Designing an antibody Fv against L-rhamnose mutarotase

The binder covers a mostly helical surface of L-rhamnose mutarotase from Oceanobacillus iheyensis, where lysines and glutamates accompany a nonpolar patch of tryptophan, proline and phenylalanine. All structures here, and all effects of edits on binding, are computed rather than measured.

Target sequence: MKRKGFIMTVYPDKHDEYEKRHNEIWPEMVAELKKHGAHNYSIFLDKQTNQLFGYIEIEDEEKWSKMAETSINQKWWKFMKPVMKTNSDDSPVSTDLTEVFHMD

Starting Fv: VH: EVQLVQSGAEVKKPGESLKISCKGSGYTSDTAPIGWVRQMPGKGLEWMGIIVPYALDTRYSPSFQGQVTISADKSITTAYLQWSSLKASDTAMYYCARFIHLRDDDDEELWGQGTLVTVSS VL: DIVMTQTPLSSPVTLGQPASISCRSSQSLYLFDGLYLLSWLQQRPGQPPRLLIYEASNRDSGVPDRFSGSGAGTDFTLKISRVEAEDVGVYYCMQNPYGKYTFGGGTKVEIK

Predicted structure:
């Protein structure tokens, strides 16, 4: 398992909507994430900075890299676009973090 | 041929257990939910819950949470609806359906033929 | 939870005449790109439900063009332009946001 941390940004007036949409995450999205090797996926919100801190564990980088190409993920990105900062291809604006500590 | 085939009609007594099945064939996606729908005699459609085949994740309608168990086999080709103790009020037609949340591929929404469950003393 | 309200409860129609069925949701069914997660089902007597319309206005494969869906936001309509004998049955609107499915109460279409 490889651990990944990253930061995204939610719009200041969309905190509750971001949370609601994830609480109601599409069943097909959960299935697709698991099929692409995702485990222990958590997103934390800092309400003061509007930063979303993502943590995910993945089985395999090549397998995981194909998640973005799936139809359901592309639709999820479109669906989330009104509530968060996105790139021109609708992917979330994201900054990869460096792991500096881990304990089993 | 793309289809959902349900197990046959059941006649049961109150307090008995029952497990009915829904077998899918001929479709290509394994991430679409399979749901169960109750239709009591002369009544409308009621959603009971779903299972997502690959994830084996289940979601229940509040009215059915704790009343039934939805499961699937590991091959993700057969979904099940199960009661541990039937009541006369469980007498109904039960449909399974393969729901397509967002339609943008060759997958089709499918409905099984129905399983009539009759529970009487 | 989203509540789906269908009207009328019963729609007796003369053969060859139009029928119109309304469905109202308690919340917007908007998704993105002008898409609404609203389906229409047909249940003929003694048969399982069958999908007619998905995404508010798209006919499923093999559905005759006399069936049309329209609407936006919270208000949706199914129309049958010329009712035929085979159209007798109960029609349901359905929405399925996020793995929770809600049906309207149904509208019985029958020949008078």
């Amino acid at each position: 398992m490889k651990r990944k941390g990253f930061i995204m940004t939610v719009y200041p007036d969309k905190h509750d909507e971001y949370e609601k949409r994830h609480n109601e995450i599409w069943p097909e999205m959960v299935a697709e994430l698991k099929k692409h090797g995702a485990h222990n996926y958590s997103i934390f919100l800092d309400k003061q900075t509007n930063q979303l801190f993502g943590y995910i564990e993945i089985e395999d980088e090549e397998k995981w890299s194909k998640m973005a190409e799936t139809s359901i993920n592309q639709k999820w990105w479109k669906f989330m676009k009104p509530v968060m900062k996105t790139n021109s291809d609708d992917s979330p604006v994201s900054t990869d973090l460096t792991e500096v500590f881990h304990m089993d | 041929e793309v289809q959902l085939v349900q197990s046959g009609a059941e006649v049961k007594k109150p307090g008995e257990s029952l497990k009915i099945s829904c077998k899918g064939s001929g479709y290509t996606s394994d991430t679409a939910p399979i749901g169960w729908v109750r239709q009591m005699p002369g009544k409308g459609l009621e959603w009971m819950g779903i299972i997502v085949p690959y994830a084996l994740d289940t979601r229940y309608s509040p009215s059915f949470q704790g009343q039934v168990t939805i499961s699937a086999d590991k091959s993700i080709t057969t979904a099940y609806l199960q009661w541990s103790s039937l009541k006369a009020s469980d007498t109904a037609m039960y449909y399974c359906a393969r729901f397509i949340h967002l339609r943008d591929d060759d997958d089709e929404e499918l409905w099984g033929q129905g399983t009539l469950v009759t529970v009487s003393s | 939870d989203i509540v789906m309200t269908q009207t009328p409860l019963s729609s007796p129609v003369t053969l060859g005449q139009p029928a119109s069925i309304s469905c109202r949701s308690s919340q917007s069914l908007y998704l993105f790109d002008g898409l609404y997660l609203l389906s229409w089902l047909q249940q003929r007597p003694g048969q399982p439900p069958r999908l007619l319309i998905y995404e508010a206005s798209n006919r499923d494969s093999g559905v005759p063009d006399r069936f049309s869906g329209s609407g936006a936001g919270t208000d949706f309509t199914l129309k049958i332009s010329r009712v035929e004998a085979e159209d007798v049955g109960v029609y349901y609107c359905m929405q399925n946001p996020y793995g929770k499915y809600t049906f309207g109460g149904g509208t019985k279409v029958e020949i008078k």

Numbering is sequential along each chain. Binder residues carry VH or VL, and all others belong to the target. Each trial edits the template, the best design so far, and is compared with it.

What follows from VL Asp33Gln, which removes the charge from a salt bridge with Lys78? The edit is predicted to be neutral and is not kept. The glutamine rests against Lys78, while a new salt bridge between VL Lys100 and Glu24 may offset the lost one.

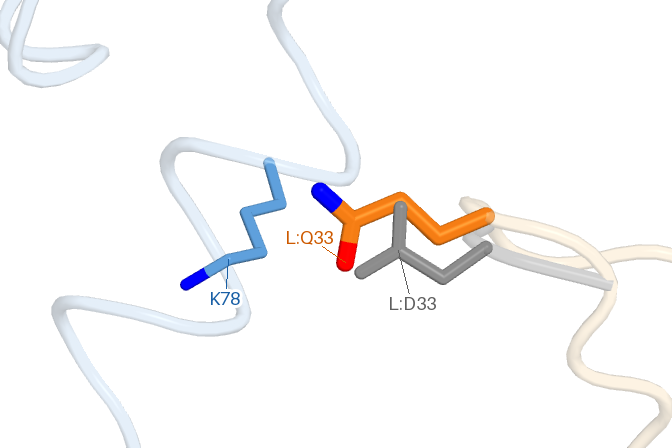
VL Asp33Gln beside Lys78, with the old side chain gray, the new one orange and target residues blue. Only one of the repeated predictions is pictured each time, with dashes for its possible hydrogen bonds; a bond that most other predictions lack is treated as absent in the text.

VH Ala55 lies against Lys34, so what does VH Ala55Asp do? It gives a better predicted binder, which becomes the template. The aspartate touches Val30 and forms a salt bridge with Lys34, and giving that lysine a polar partner probably helps.

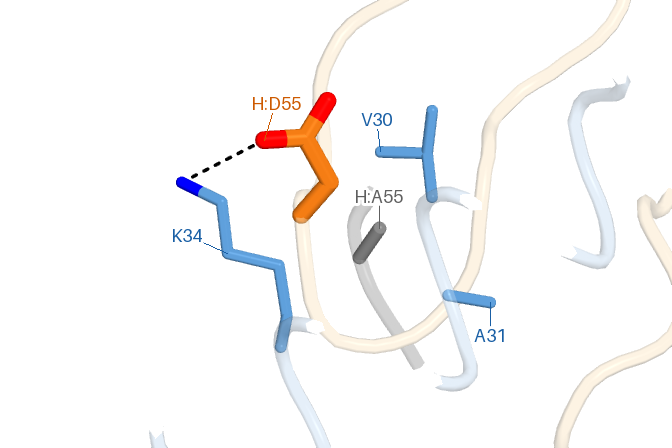
VH Ala55Asp with Val30, Ala31 and Lys34.

How do VH Ile100Asp and VL Pro97Tyr fare, replacing residues that graze Glu28 and Trp26, respectively? The pair is predicted to be neutral, and the template stands. The tyrosine meets Phe79 and the aspartate sits near the like-charged Glu28, but their effects cannot be separated.

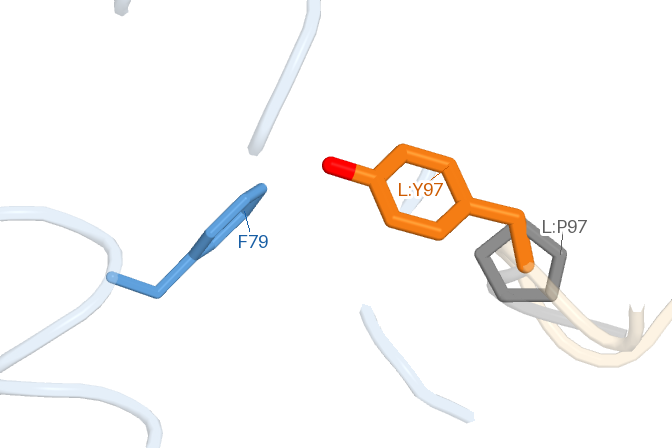
VL Pro97Tyr beside Phe79.

VL Phe32 contacts Lys75, Lys78 and Phe79, while VL Pro97 skims Trp26. What comes of VL Phe32Tyr with VL Pro97Leu? The pair is computed to be slightly favorable, and both are kept. The tyrosine retains the same neighbors, while the leucine adds contact with Phe79 and a backbone hydrogen bond to Trp26. These additions may help, though this trial isolates neither edit.

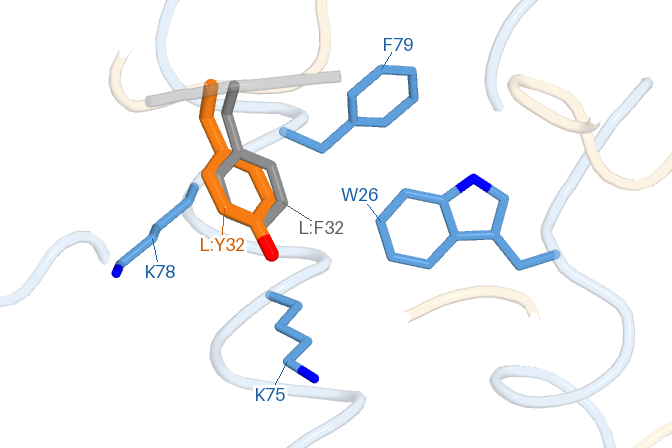
VL Phe32Tyr with Trp26, Lys75, Lys78 and Phe79.

VH Arg59 hydrogen-bonds to the backbone of Ile25 and leans on Pro27. What is the effect of VH Arg59Leu? The result is a poorer predicted binder and is dropped. Leucine makes no lasting target contact, probably because it lacks both the reach and the hydrogen-bond donors of arginine.

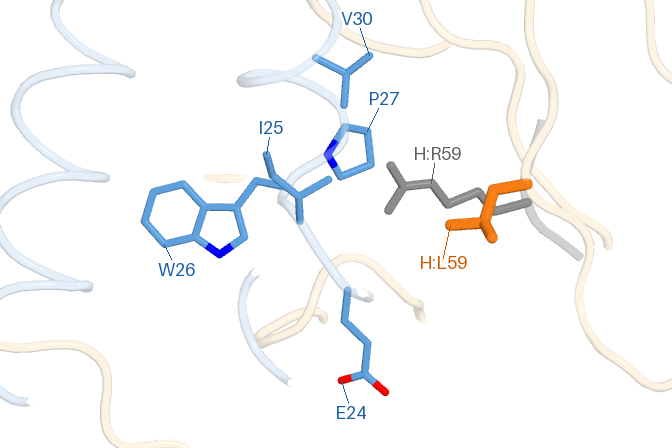
VH Arg59Leu with Glu24, Ile25, Trp26, Pro27 and Val30.

What happens when VL Leu97Val shortens the residue that touches Phe79 and bonds through its backbone to Trp26? The edit is predicted to be deleterious, so leucine stays. Valine keeps both interactions, which leaves no clear local explanation. VH His101 loses contacts with Glu28, so the cost may be indirect.

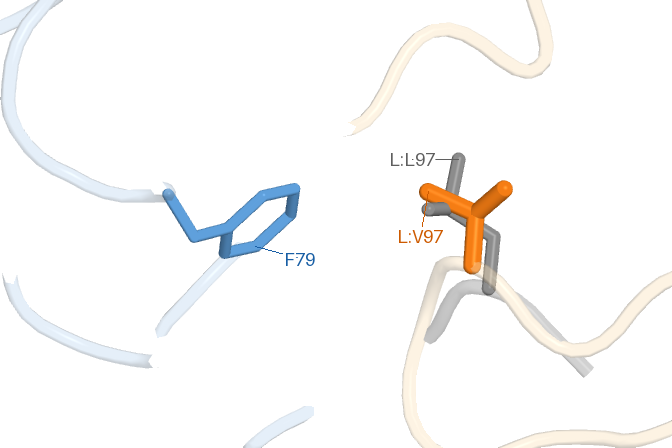
VL Leu97Val beside Phe79.

VH Asp57 has no stable target contact, and VL Gly99 only brushes Glu24, Trp26 and Pro27. What do VH Asp57Phe and VL Gly99Ser do together? They are predicted to be neutral and are set aside. Both new residues touch Pro27, and the serine hydrogen-bonds to Glu28. However, VH Arg59 loses its bond to Ile25, perhaps canceling the gains.

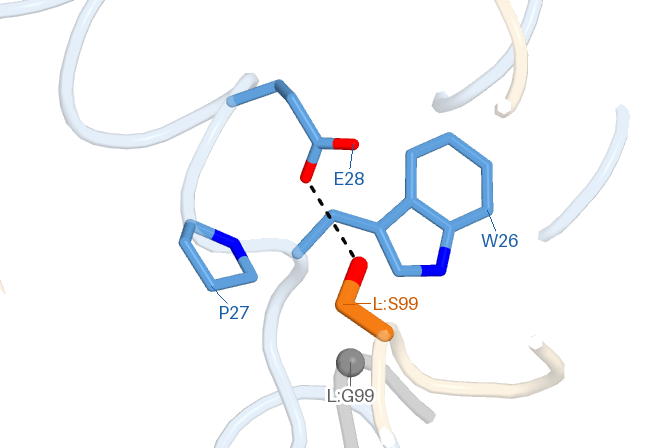
VL Gly99Ser with Trp26, Pro27 and Glu28.

VH His101 lies against Trp26 and hydrogen-bonds to Glu28, whereas VH Thr28 has no regular partner on the target. How does VH His101Phe with VH Thr28Ile compare? Predicted binding is about the same, and neither is kept. The isoleucine stays clear of the target. The phenylalanine touches Trp26, Glu28 and Ile72, possibly trading hydrogen bonds for nonpolar contact.

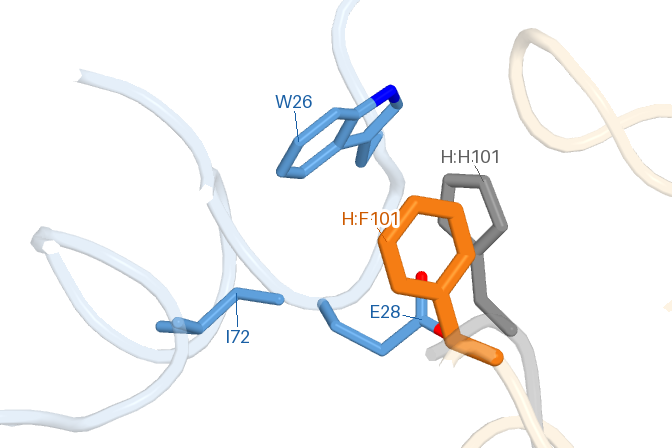
VH His101Phe with Trp26, Glu28 and Ile72.

What about VH Ile100Asp with VL Gly99Ser, given that the isoleucine now has no lasting contact and the glycine skims Glu24, Trp26 and Pro27? This combination is computed to be favorable and becomes the template. The serine lies against Glu24 and makes a backbone-to-backbone hydrogen bond with it. The aspartate touches Glu28 despite their like charges, and VH Leu102 leaves Trp26 for Ser71 and Ile72. The loops may be settling into a better fit.

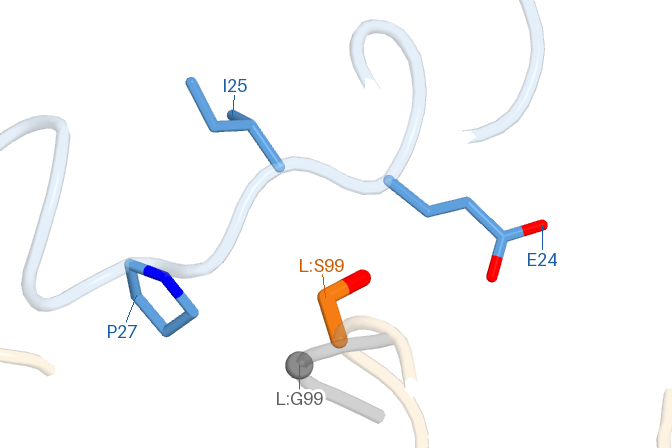
VL Gly99Ser with Glu24, Ile25 and Pro27.

VH Ile50 rests on Pro27. What does the smaller, more polar side chain of VH Ile50Thr bring? A slightly better predicted binder results, and the edit is carried forward. Threonine has no persistent target contact, so the contacts do not explain the gain.

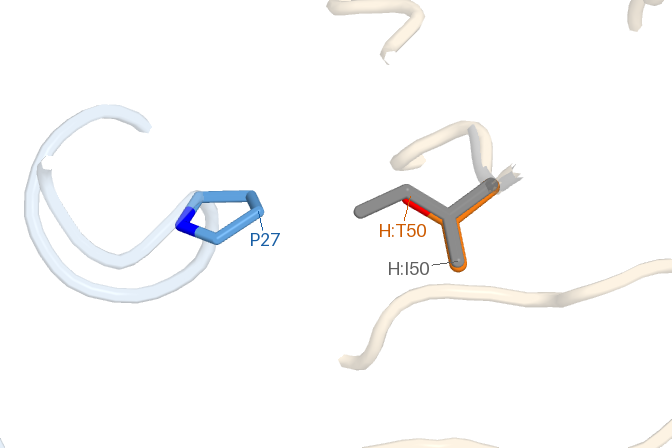
VH Ile50Thr beside Pro27.

VH Asp100 holds a negative charge near Glu28. What follows from the reversal VH Asp100Ile? It is computed to be unfavorable, and aspartate stays. Isoleucine hardly reaches Glu28. This single edit shows that the predictions prefer aspartate despite the apparent repulsion, perhaps for its effect on loop shape.

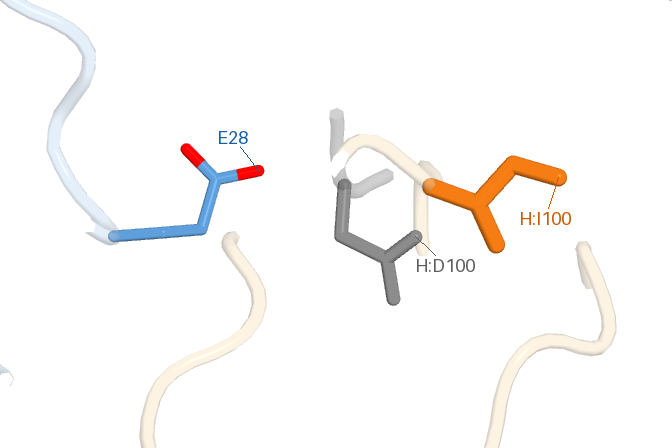
VH Asp100Ile beside Glu28.

VH Asp55 touches Ala31 and pairs with Lys34, while VL Leu97 engages Trp26 and Phe79. How do VH Asp55Tyr and VL Leu97Ala fare? They make a far poorer predicted binder and are discarded. The tyrosine contacts Val30, Ala31 and Lys34 and bonds to the backbone of Pro27, but the salt bridge is gone, and the alanine loses hold of the target. Either loss could contribute.

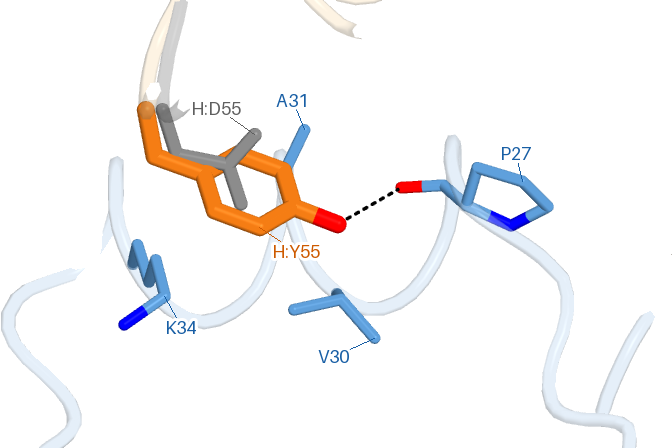
VH Asp55Tyr with Pro27, Val30, Ala31 and Lys34.

What if VH Asp55Gly removes the side chain that pairs with Lys34 altogether? The edit is predicted to be neutral, leaving the template unchanged. Glycine hydrogen-bonds to Lys34 through its backbone, suggesting that another polar contact can stand in for the salt bridge.

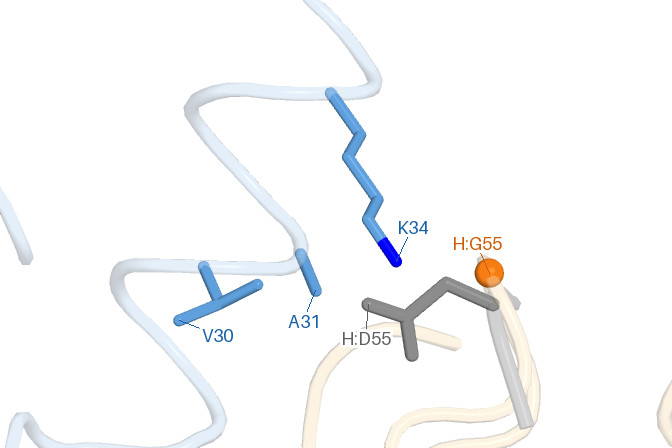
VH Asp55Gly with Val30, Ala31 and Lys34.

VH Asp55Ala and VL Tyr32Phe restore two starting residues, the first facing Ala31 and Lys34, the second Lys75, Lys78 and Phe79. What is their joint effect? It is predicted to be deleterious, and neither is kept. The phenylalanine retains the ring contacts, but the alanine touches only Ala31. Losing the Lys34 interaction is a plausible cause, although the pair alone cannot establish it.

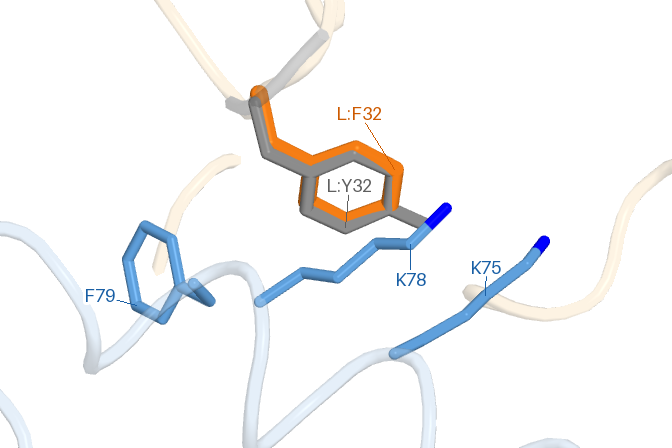
VL Tyr32Phe with Lys75, Lys78 and Phe79.

VL Asp33 forms a salt bridge with Lys78, and VH Asp105 has no consistent target contact. What comes of VL Asp33Glu with VH Asp105Pro? Computed binding hardly changes, so the template remains. The proline stays off the target. The longer glutamate keeps the bridge and lies along Lys78 but also nears the like-charged Asp90, which may offset the added contact.

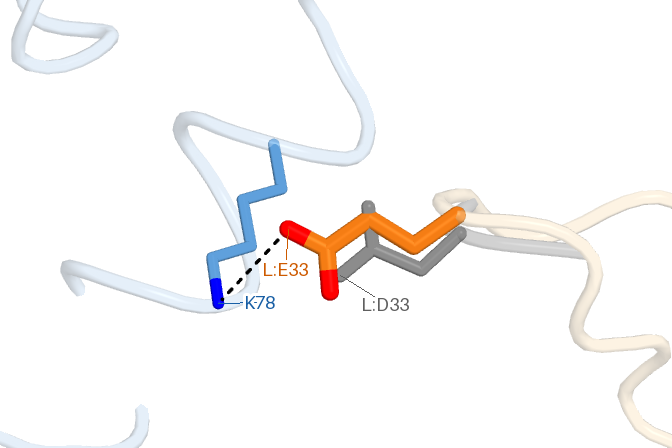
VL Asp33Glu beside Lys78.

VH Asp100 sits near Glu28, and VL Ser99 bonds to the backbone of Glu24. How do VH Asp100His and VL Ser99Arg suit these acidic neighbors? The pair is computed to be strongly unfavorable and is dropped. The histidine makes no stable contact. The arginine touches Glu24 but bonds to the backbone of Asn23 instead, and VH Arg59 loses its bond to Ile25. The bulkier residues may disturb the fit along this target loop.

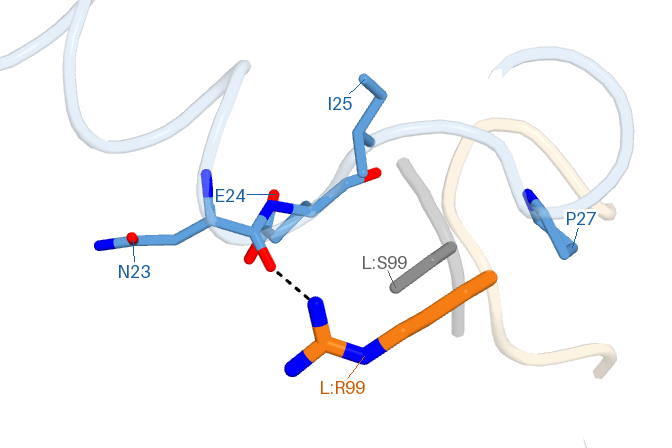
VL Ser99Arg with Asn23, Glu24, Ile25 and Pro27.

VH Val52 touches Pro27, and VH Tyr54 spans Ala31, Lys34 and Lys35. What do VH Val52Thr and VH Tyr54Glu change? They are predicted to be neutral and are not adopted. The threonine only grazes Pro27 and Ala31, and the glutamate Lys35. Attraction to the lysines, or new contacts elsewhere, may make up for the lost packing.

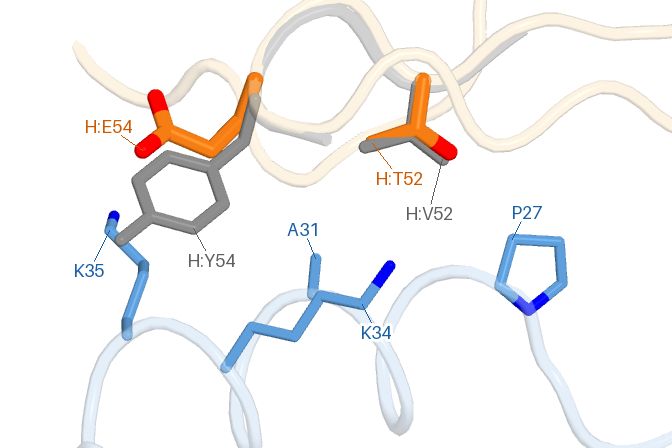
VH Tyr54Glu and VH Val52Thr with Pro27, Ala31, Lys34 and Lys35.

What does VL Tyr32Phe do alone, taking the hydroxyl from the ring against Lys75, Lys78 and Phe79? It is predicted to be neutral, and tyrosine stays. The same contacts persist, so the ring probably matters more than its hydroxyl. By inference, VH Asp55Ala accounts for the loss when it accompanies this edit, and VL Pro97Leu is the likelier source of the earlier slight gain.

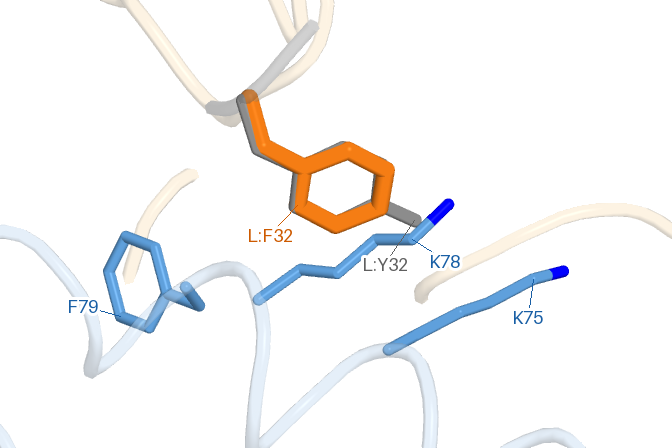
VL Tyr32Phe with Lys75, Lys78 and Phe79.

The best design carries VH Ile50Thr, VH Ala55Asp, VH Ile100Asp, VL Phe32Tyr, VL Pro97Leu and VL Gly99Ser. It is a far better predicted binder than the start, and its interface is modeled with confidence.

Final Fv: VH: EVQLVQSGAEVKKPGESLKISCKGSGYTSDTAPIGWVRQMPGKGLEWMGTIVPYDLDTRYSPSFQGQVTISADKSITTAYLQWSSLKASDTAMYYCARFDHLRDDDDEELWGQGTLVTVSS VL: DIVMTQTPLSSPVTLGQPASISCRSSQSLYLYDGLYLLSWLQQRPGQPPRLLIYEASNRDSGVPDRFSGSGAGTDFTLKISRVEAEDVGVYYCMQNLYSKYTFGGGTKVEIK

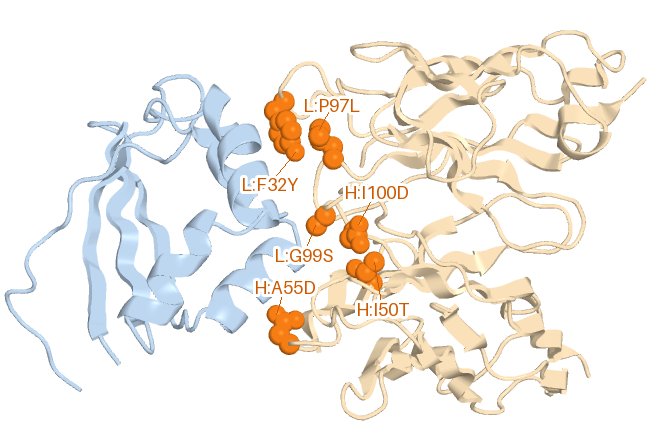
The whole final complex, with the target pale blue, the binder pale orange and side chains that differ from the start as orange spheres.

Against this target, the predictions favor hydrogen bonds to the loop from Glu24 to Trp26, combined with nonpolar contact at Phe79. VH Arg59 supplies a long donor that reaches the backbone of Ile25, the small VL Ser99 fits against Glu24, and VL Leu97 links Trp26 and Phe79. They also favor aspartate over isoleucine at VH 100 and, slightly, threonine over isoleucine at VH 50, for reasons the contacts leave unclear.

Among the target's lysines, Lys34 is best served in the predictions by a polar contact from VH 55, whether an aspartate side chain or a glycine backbone. Either phenylalanine or tyrosine at VL 32 suits Lys75 and Lys78, and VL 33 accepts aspartate, glutamate or glutamine. The predictions argue against leucine at VH 59, alanine at VH 55, shrinking VL Leu97, and placing histidine at VH 100 together with arginine at VL 99, however inviting the nearby glutamates look.